Mutation review of a minibinder against a bacterial HicB-like antitoxin

The target was a bacterial protein containing a HicB-like antitoxin domain of a toxin-antitoxin system.

Target sequence, possibly one domain of the protein: MHYPIVIHKDRRSDYGVTVPDLPGCFSAGSTLDEAIAMAREAIELHIEGLIEEGQPVPRAGRVEDHARDPANTGGTWAVVSIDASRLRTNAKRINITIPERVLDQVDRFARQTGDTRSGCLVKAVTEYVRQSKPKHGPSEKARTRRRAAARRK

Starting sequence of the 77-residue minibinder: MIEILKEIEEPIGKGKTIVFILFKDLGTKKAYIDIILFGKVKRLYLQSLEQILSDPEILEQFVKTHKRVAKRELRRR

Computed backbone of the complex, before any changes:
Amino acid sequence: MHYPIVIHKDRRSDYGVTVPDLPGCFSAGSTLDEAIAMAREAIELHIEGLIEEGQPVPRAGRVEDHARDPANTGGTWAVVSIDASRLRTNAKRINITIPERVLDQVDRFARQTGDTRSGCLVKAVTEYVRQSKPKHGPSEKARTRRRAAARRK
Amino acid sequence: MIEILKEIEEPIGKGKTIVFILFKDLGTKKAYIDIILFGKVKRLYLQSLEQILSDPEILEQFVKTHKRVAKRELRRR
């Protein structure tokens, strides 16, 4: 798989990498080489996280399509190759009992959407848990670190 | 002068944490995320603060991904 990346930096930052096809997948490095290496690792672990949560892995778009988006201006384009065989999946095999009519509905929906029984179940449970929480799981309260570091390395 | 917009601290094992500080420089109006790990700071310039703020799942995914990266690095130590 090949994902387009945008490499960017200003006077006060390290090298940053944005992955347009993977929202929330950003990385940083002190050098260009480090930033690219960190981007590859971030993409791999981002995709592994999506798989563990039963979320679809976005297909890589084309650089020329992303370059038309004004939000992707001001950087240098590159492409990162991801070896799918290196991705670790930590799925556990379990046995459960489900009413037959419910299981038939799941299987029908899986066929209609090009998914698997397990994929559909993971997505449904993940969405139900998300809807049941008033806020995201990370703590929103500040702890001891309240200052932004102005230092540069 | 800066405005801190969000501060997130997450455990990664062995008594270590990863810290994210989202902030805006009020003079230049540019936004950044500082990633603090193992006593080092990496500063990521944000090309679009609005994209990150408009969808809370974007920041959530960023934190999850970097937490996984940090845990992998911790195991190598």

All structures and outcomes here came from computation, and none was measured by experiment.

Step 1 introduced R77Q, which raised the predicted affinity relative to the starting design. Neither arginine nor glutamine at the binder's C-terminus held a steady contact with the target. The binder shifted, its Leu46 settling against target Phe26 while its Gln47 lost a hydrogen bond to the backbone of target Thr73, so the benefit was presumably indirect. This design became the reference, the best so far and the base for further mutations.

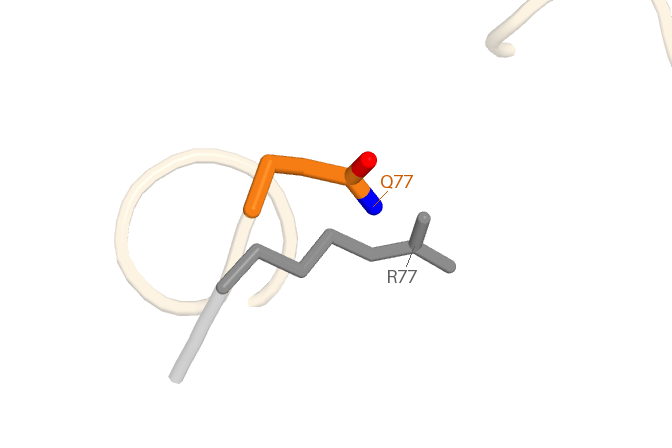
R77Q, with no target residue near enough to draw; close-ups show the old side chain in gray, the new in orange and target residues in blue. Throughout, dashed lines are the polar contacts of just the one model drawn; the text goes by what most predictions agree on, which may be fewer bonds.

In step 2, the K29N/I36V variant brought no predicted gain or loss and was set aside. Both positions lay in the binder's third strand. Residue 29 had no stable partner in either form, and shortening Ile36 to valine removed only a glancing touch on target Arg152, which apparently mattered little.

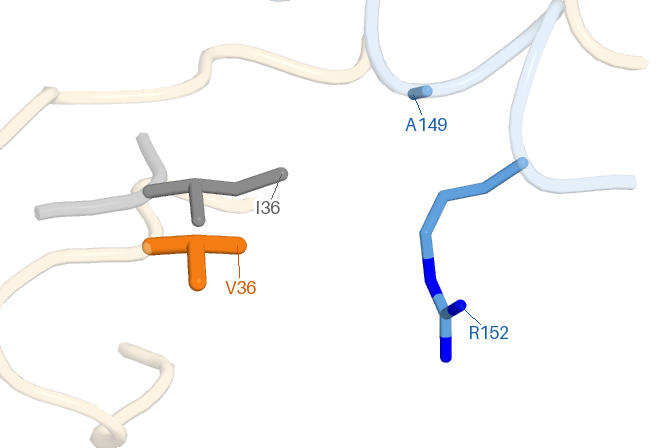
I36V beside target Ala149 and Arg152.

The binder carrying T17S/S48D, step 3, matched the reference in modelled binding and was not kept. Position 17, in the second strand, made no lasting target contact as threonine or serine. In a binder loop, Ser48 had grazed target Ala71, and aspartate gave that up. The pose moved, but the added charge found no partner.

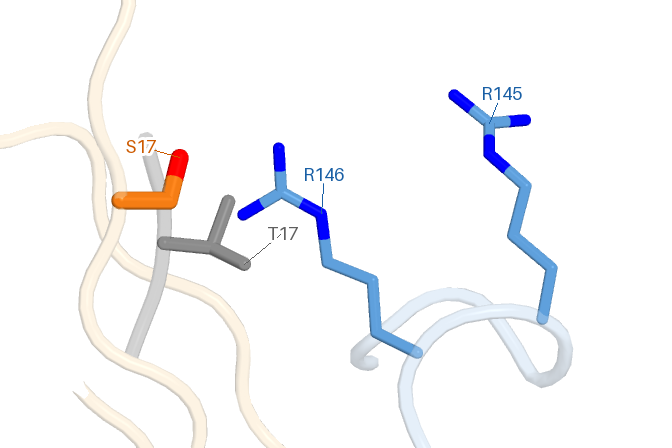
T17S with target Arg145 and Arg146.

Step 4 introduced D25I/I36A, which neither raised nor lowered the predicted affinity, so the reference stood. Asp25, in the binder's second strand, had formed a salt bridge with target Arg12, and isoleucine packed against that residue instead. Arginine has a nonpolar stem beneath its charged tip, so one interaction may have compensated for the other. Binder Ala36 lost the faint contact with target Arg152.

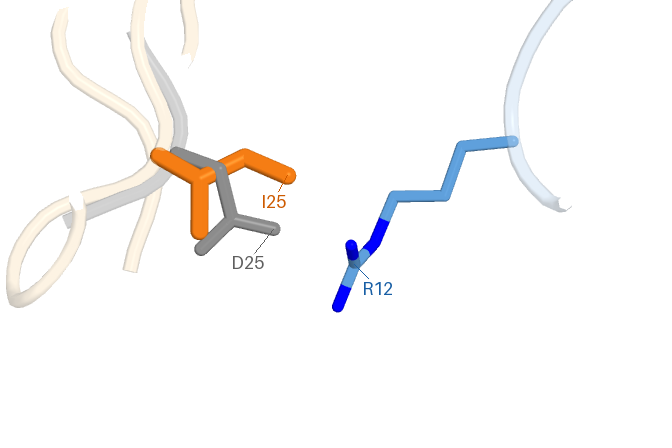
D25I next to target Arg12.

In step 5, the L46Y/Q61Y variant was predicted to bind far worse and was dropped. The binder's loop residue Leu46 had nestled against target His8, Thr18 and Phe26. Tyrosine kept His8 and Thr18 but left Phe26, reaching out to hydrogen-bond with target Asn72 and the Ala71 backbone. Position 61, in the binder's second helix, lay against target His46 before and after. The pose shifted, and binder Arg68 came away from target Gly49. A bulky ring may have displaced the binder despite the new hydrogen bonds, though neither mutation was tested alone.

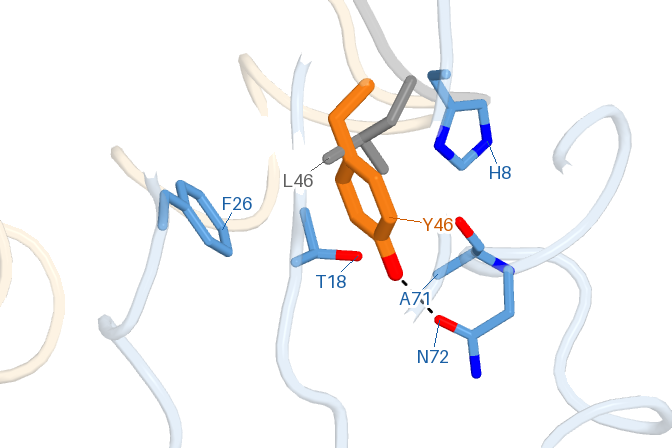
L46Y among target His8, Thr18, Phe26, Ala71 and Asn72.

The binder carrying R76F, step 6, underperformed the reference in predicted binding and was discarded. Arg76, at the end of the binder's second helix, had made a salt bridge with target Glu41, whereas phenylalanine found no steady contact. In the altered pose, binder Glu73 approached that same glutamate and binder Leu46 left target Phe26. The likely cost was the removal of a positive charge from beside an acidic part of the target.

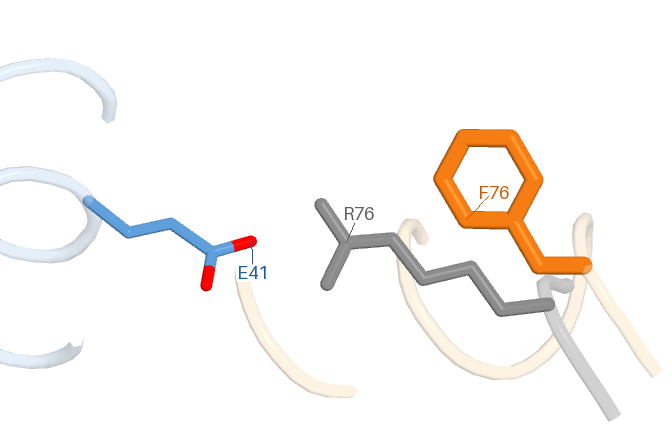
R76F with target Glu41.

Step 7 introduced V69L, which left the computed affinity about level and was not adopted. Val69, in the binder's second helix, rested on target Ala42 and Leu45, and the longer leucine also reached Glu41. Nearby, binder Thr65 lost its packing against target His46, as did binder Arg68 against target Gly49. The larger side chain seemed to redistribute contact without improving the fit.

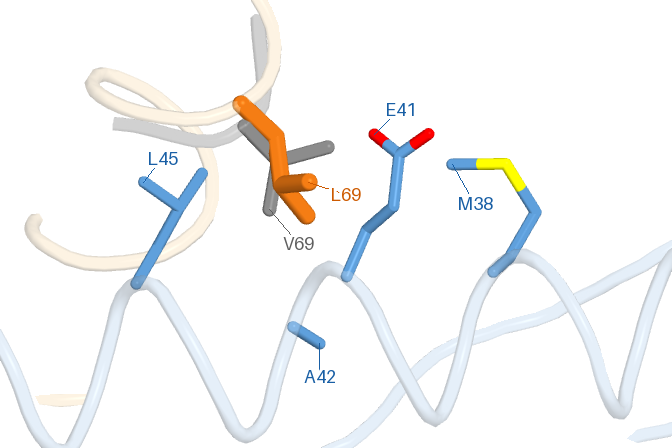
V69L facing target Met38, Glu41, Ala42 and Leu45.

In step 8, the Y32D/T65N variant was predicted to bind far worse and was rejected. Tyr32, in the binder's third strand, had hydrogen-bonded to target Asp10 and lain across Asp10, Arg12 and Ser13. Thr65, in its second helix, had fitted against target Ala42 and His46, with a hydrogen bond to the histidine. The variant could not be placed reliably on the target, so its contacts were unknown. Aspartate might have been repelled by Asp10, and asparagine lacks threonine's methyl group for packing, but the two effects could not be separated.

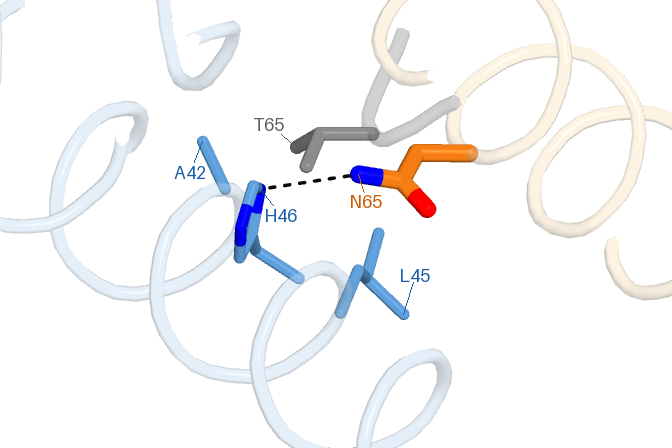
T65N with target Ala42, Leu45 and His46.

The binder carrying I2F/E9M, step 9, was on a par with the reference in expected binding and did not replace it. In the binder's first strand, Ile2 had touched target Lys153, while Glu9 had leaned on target Ala142 and hydrogen-bonded to its backbone. Neither replacement held a contact, suggesting that these links to the target's C-terminal stretch contributed little.

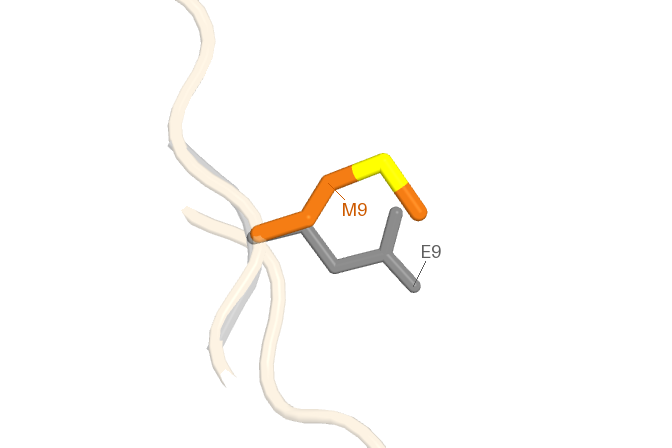
E9M, with the old binder overlaid on the new pose and no target residue within drawing range.

Step 10 introduced T17S alone, and the predicted affinity neither rose nor fell. Both side chains at this second-strand position lacked a steady target partner, so the lost methyl group probably had no role at the interface. The reference kept threonine.

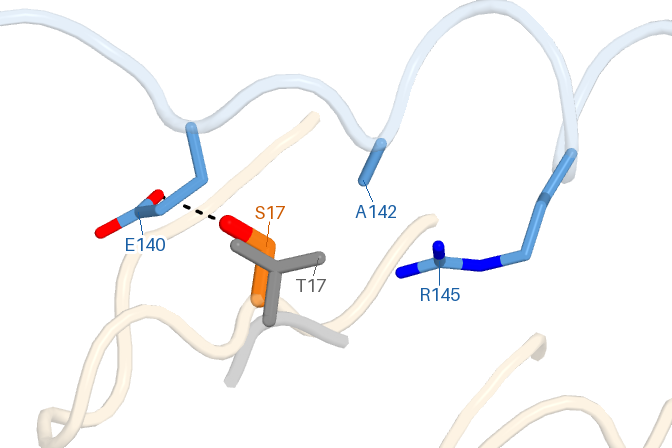
T17S with target Glu140, Ala142 and Arg145.

In step 11, the I21T/R68N variant had far weaker predicted binding and was dropped. Arg68, in the binder's second helix, had stretched over target Leu45 and Gly49, hydrogen-bonded to the Leu45 backbone and formed a salt bridge with Glu52. The short, neutral asparagine merely brushed Leu45, and the pose changed. In the binder's second strand, replacing Ile21 removed only marginal contacts with target Arg146 and Ala149. Losing the arginine was therefore the likelier cause, although no variant isolated it.

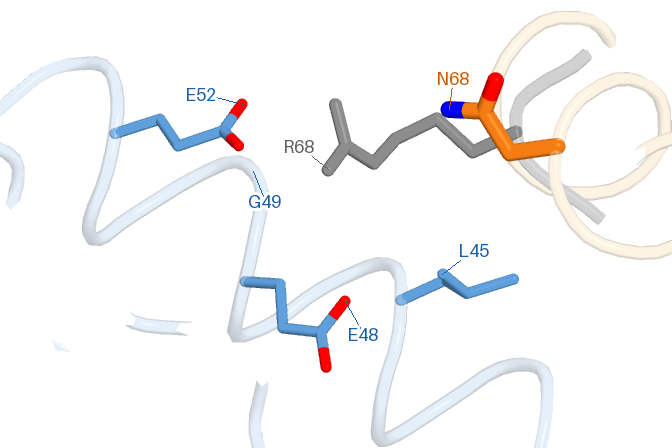
R68N opposite target Leu45, Glu48, Gly49 and Glu52.

The binder carrying only S48D, step 12, matched the reference in computed binding and was not retained. As in step 3, this loop position lost its light touch on target Ala71 and gained nothing in return, so that contact appeared dispensable.

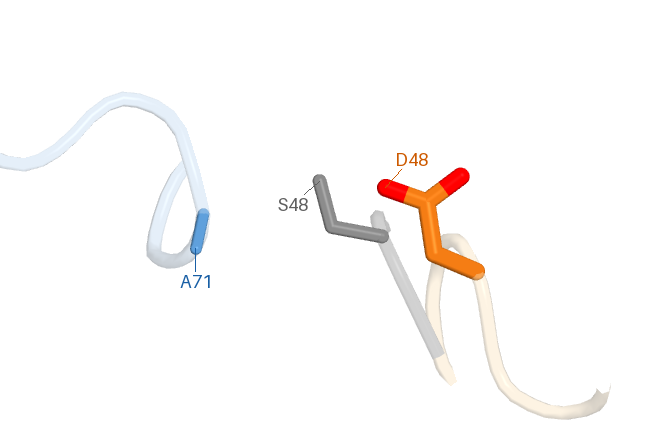
S48D beside target Ala71.

Step 13 introduced Q47S, which left the predicted affinity essentially unchanged, and the reference stayed. The binder's loop residue Gln47 had hydrogen-bonded to target Thr73, whereas the shorter serine only skimmed Thr73 and Ala71. Target Phe26 meanwhile gained packing from binder His66 and lost it from binder Leu46. The hydrogen bond did not seem essential.

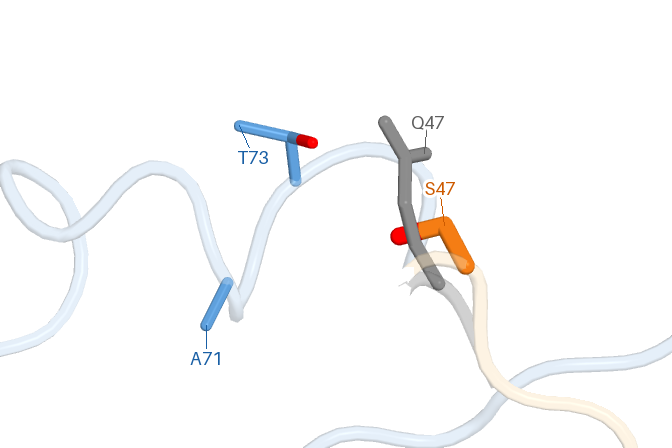
Q47S with target Ala71 and Thr73.

In step 14, the Q47S/H66Q variant was predicted to bind better and became the reference, carrying both mutations forward with R77Q. Binder Ser47 made only slight contact with target His8, Pro70, Ala71 and Thr73. In the binder's second helix, Gln66 preserved the hydrogen bond that histidine had made to the backbone of target Phe26. The pose shifted, and binder Gln61 left target His46. Because Q47S alone had been neutral, the comparison pointed to H66Q, at least alongside Ser47. A flexible amide may have made the backbone bond more comfortably than a rigid ring, but the contacts themselves did not explain the gain.

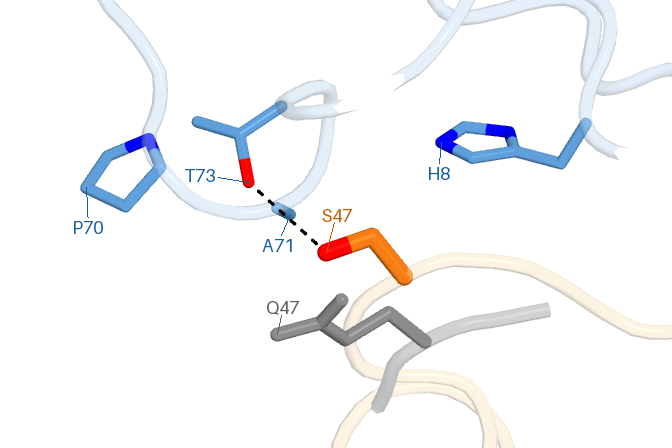
Q47S among target His8, Pro70, Ala71 and Thr73.

The binder carrying S48D/V69L, step 15, roughly equalled the new reference in modelled binding and was set aside. Aspartate loosened the binder loop's contact with target Ala71. On the second helix, Leu69 again added target Glu41 to its packing on Ala42 and Leu45, while binder Arg68 slipped off target Gly49 as the pose moved.

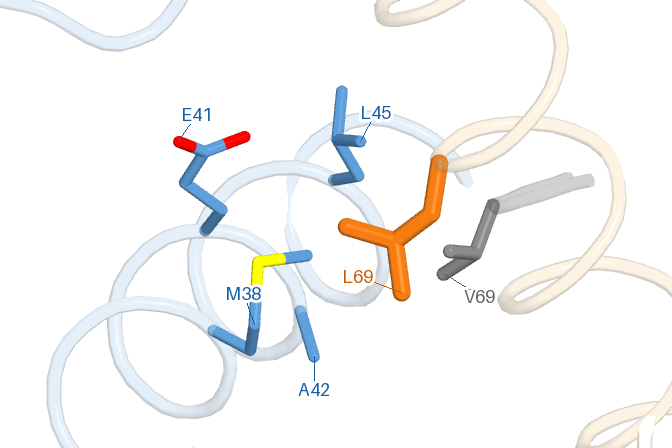
V69L with target Met38, Glu41, Ala42 and Leu45.

Step 16 introduced V69L by itself, which neither raised nor lowered the predicted affinity, so valine remained. The same exchange recurred, with binder Leu69 reaching target Glu41 and binder Arg68 leaving target Gly49. This argued against S48D having masked a benefit of leucine in the preceding step.

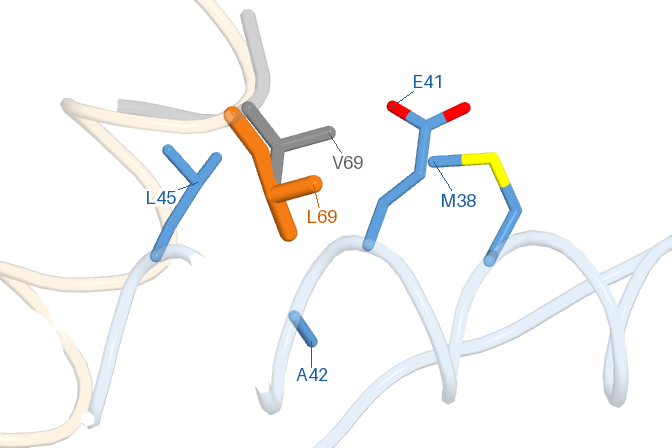
V69L and the target's Met38, Glu41, Ala42 and Leu45.

In step 17, the E9Q/L44F variant was computed to bind worse and was dropped. Position 9 in the first strand had no steady target contact in either this reference or the variant. Leu44, in the binder's fourth strand, had sat against target Gly16 and Phe26, and phenylalanine kept both while extending to Ala28. The ring may have fitted this strand surface less well, but no lost contact accounted for the decline, and E9Q could not be excluded.

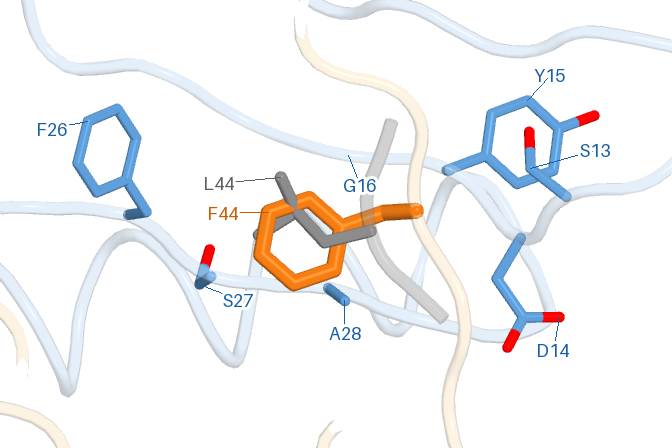
L44F with target residues including Gly16, Phe26, Ser27 and Ala28.

The binder carrying T17S, step 18, matched the reference in predicted binding and was not carried forward. As on the earlier background, neither threonine nor serine at this second-strand site engaged the target consistently.

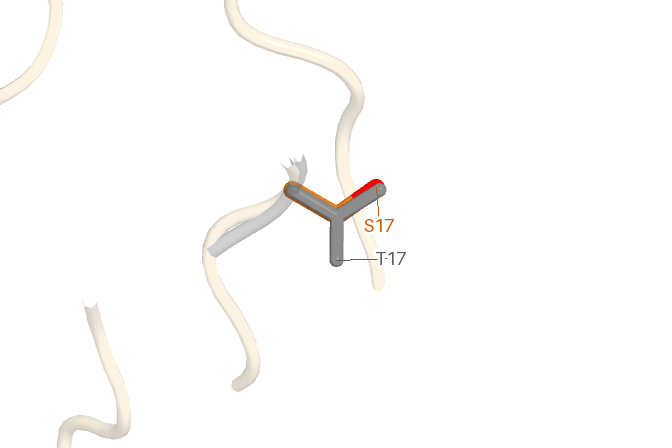
T17S, with the old binder superimposed on the new pose and no target residue close enough to show.

Step 19 introduced T17S/L46Q, which left the expected affinity about the same and the reference in place. Binder residue 17 again had no partner. In the binder's loop, Gln46 gave up leucine's packing on target His8 and Thr18 but stayed against Phe26, which binder Ile52 also reached in the shifted pose. That added packing may have offset the loss, and a flexible glutamine may have been easier to accommodate than the tyrosine of step 5.

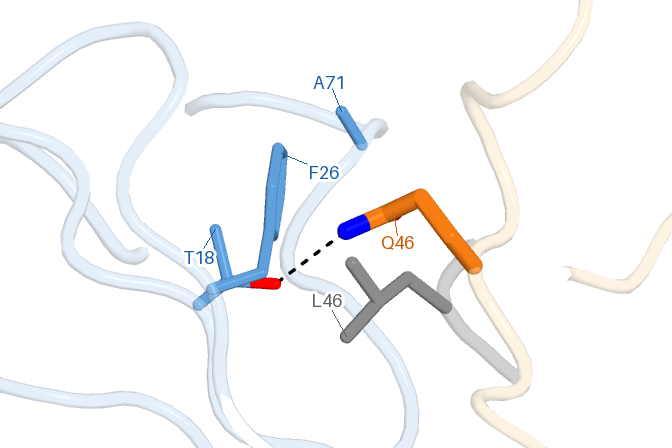
L46Q with target Thr18, Phe26 and Ala71, the old binder overlaid on the new pose.

The best design overall was that of step 14, carrying Q47S/H66Q/R77Q. It was predicted to bind far better than the starting design, and its interface was modelled with confidence.

Final sequence: MIEILKEIEEPIGKGKTIVFILFKDLGTKKAYIDIILFGKVKRLYLSSLEQILSDPEILEQFVKTQKRVAKRELRRQ

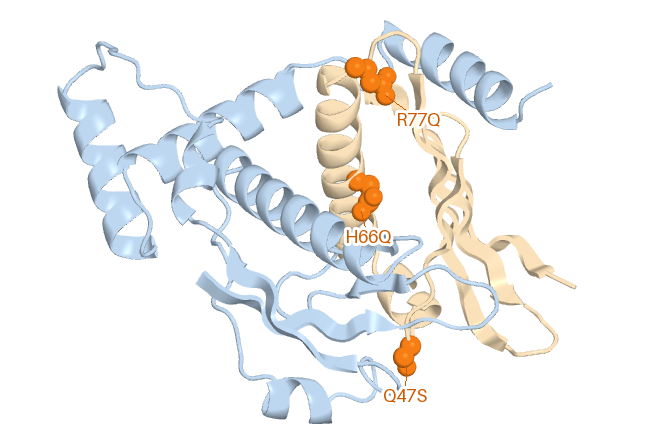
The whole final complex, with the target in pale blue, the binder in pale orange and the side chains changed by Q47S/H66Q/R77Q as orange spheres.

The predictions favored a binder that combined nonpolar packing around target Phe26 with complementary charges on either side. Binder Leu44, Leu46 and Phe62 covered that ring. Leucine was the best-supported choice at 44 and 46, although 46 also accepted glutamine. On one side, binder Tyr32 supplied a ring and a hydrogen bond to the target's Asp10 loop, binder Tyr45 lay against target His8 and Asp10, and binder Arg43 paired its backbone with that of target Asp14. Binder Lys30, Lys42 and Asp25 formed salt bridges with target Asp10, Glu34 and Arg12, respectively, though isoleucine was tolerated at 25.

On the other side, the modelled interface relied on the binder's second helix. Long, positive side chains at 64, 68, 72 and 76 met target Glu53, Glu52, Glu48 and Glu41, respectively. Between them, compact Thr65 hydrogen-bonded to target His46, valine or leucine at 69 covered target Ala42 and Leu45, and glutamine at 66 was the preferred partner for the target's Phe26 backbone. Glutamine was also favored over arginine at 77, while the substitutions tried at binder positions 2, 17, 29, 36, 47 and 48 made little apparent difference.

The predictions argued most directly against trading the charge of binder Arg76 for a nonpolar ring. On the less certain evidence of paired mutations, they also discouraged shortening binder Arg68, combining aspartate at 32 with asparagine at 65, and placing bulky aromatic side chains at 44, 46 or 61.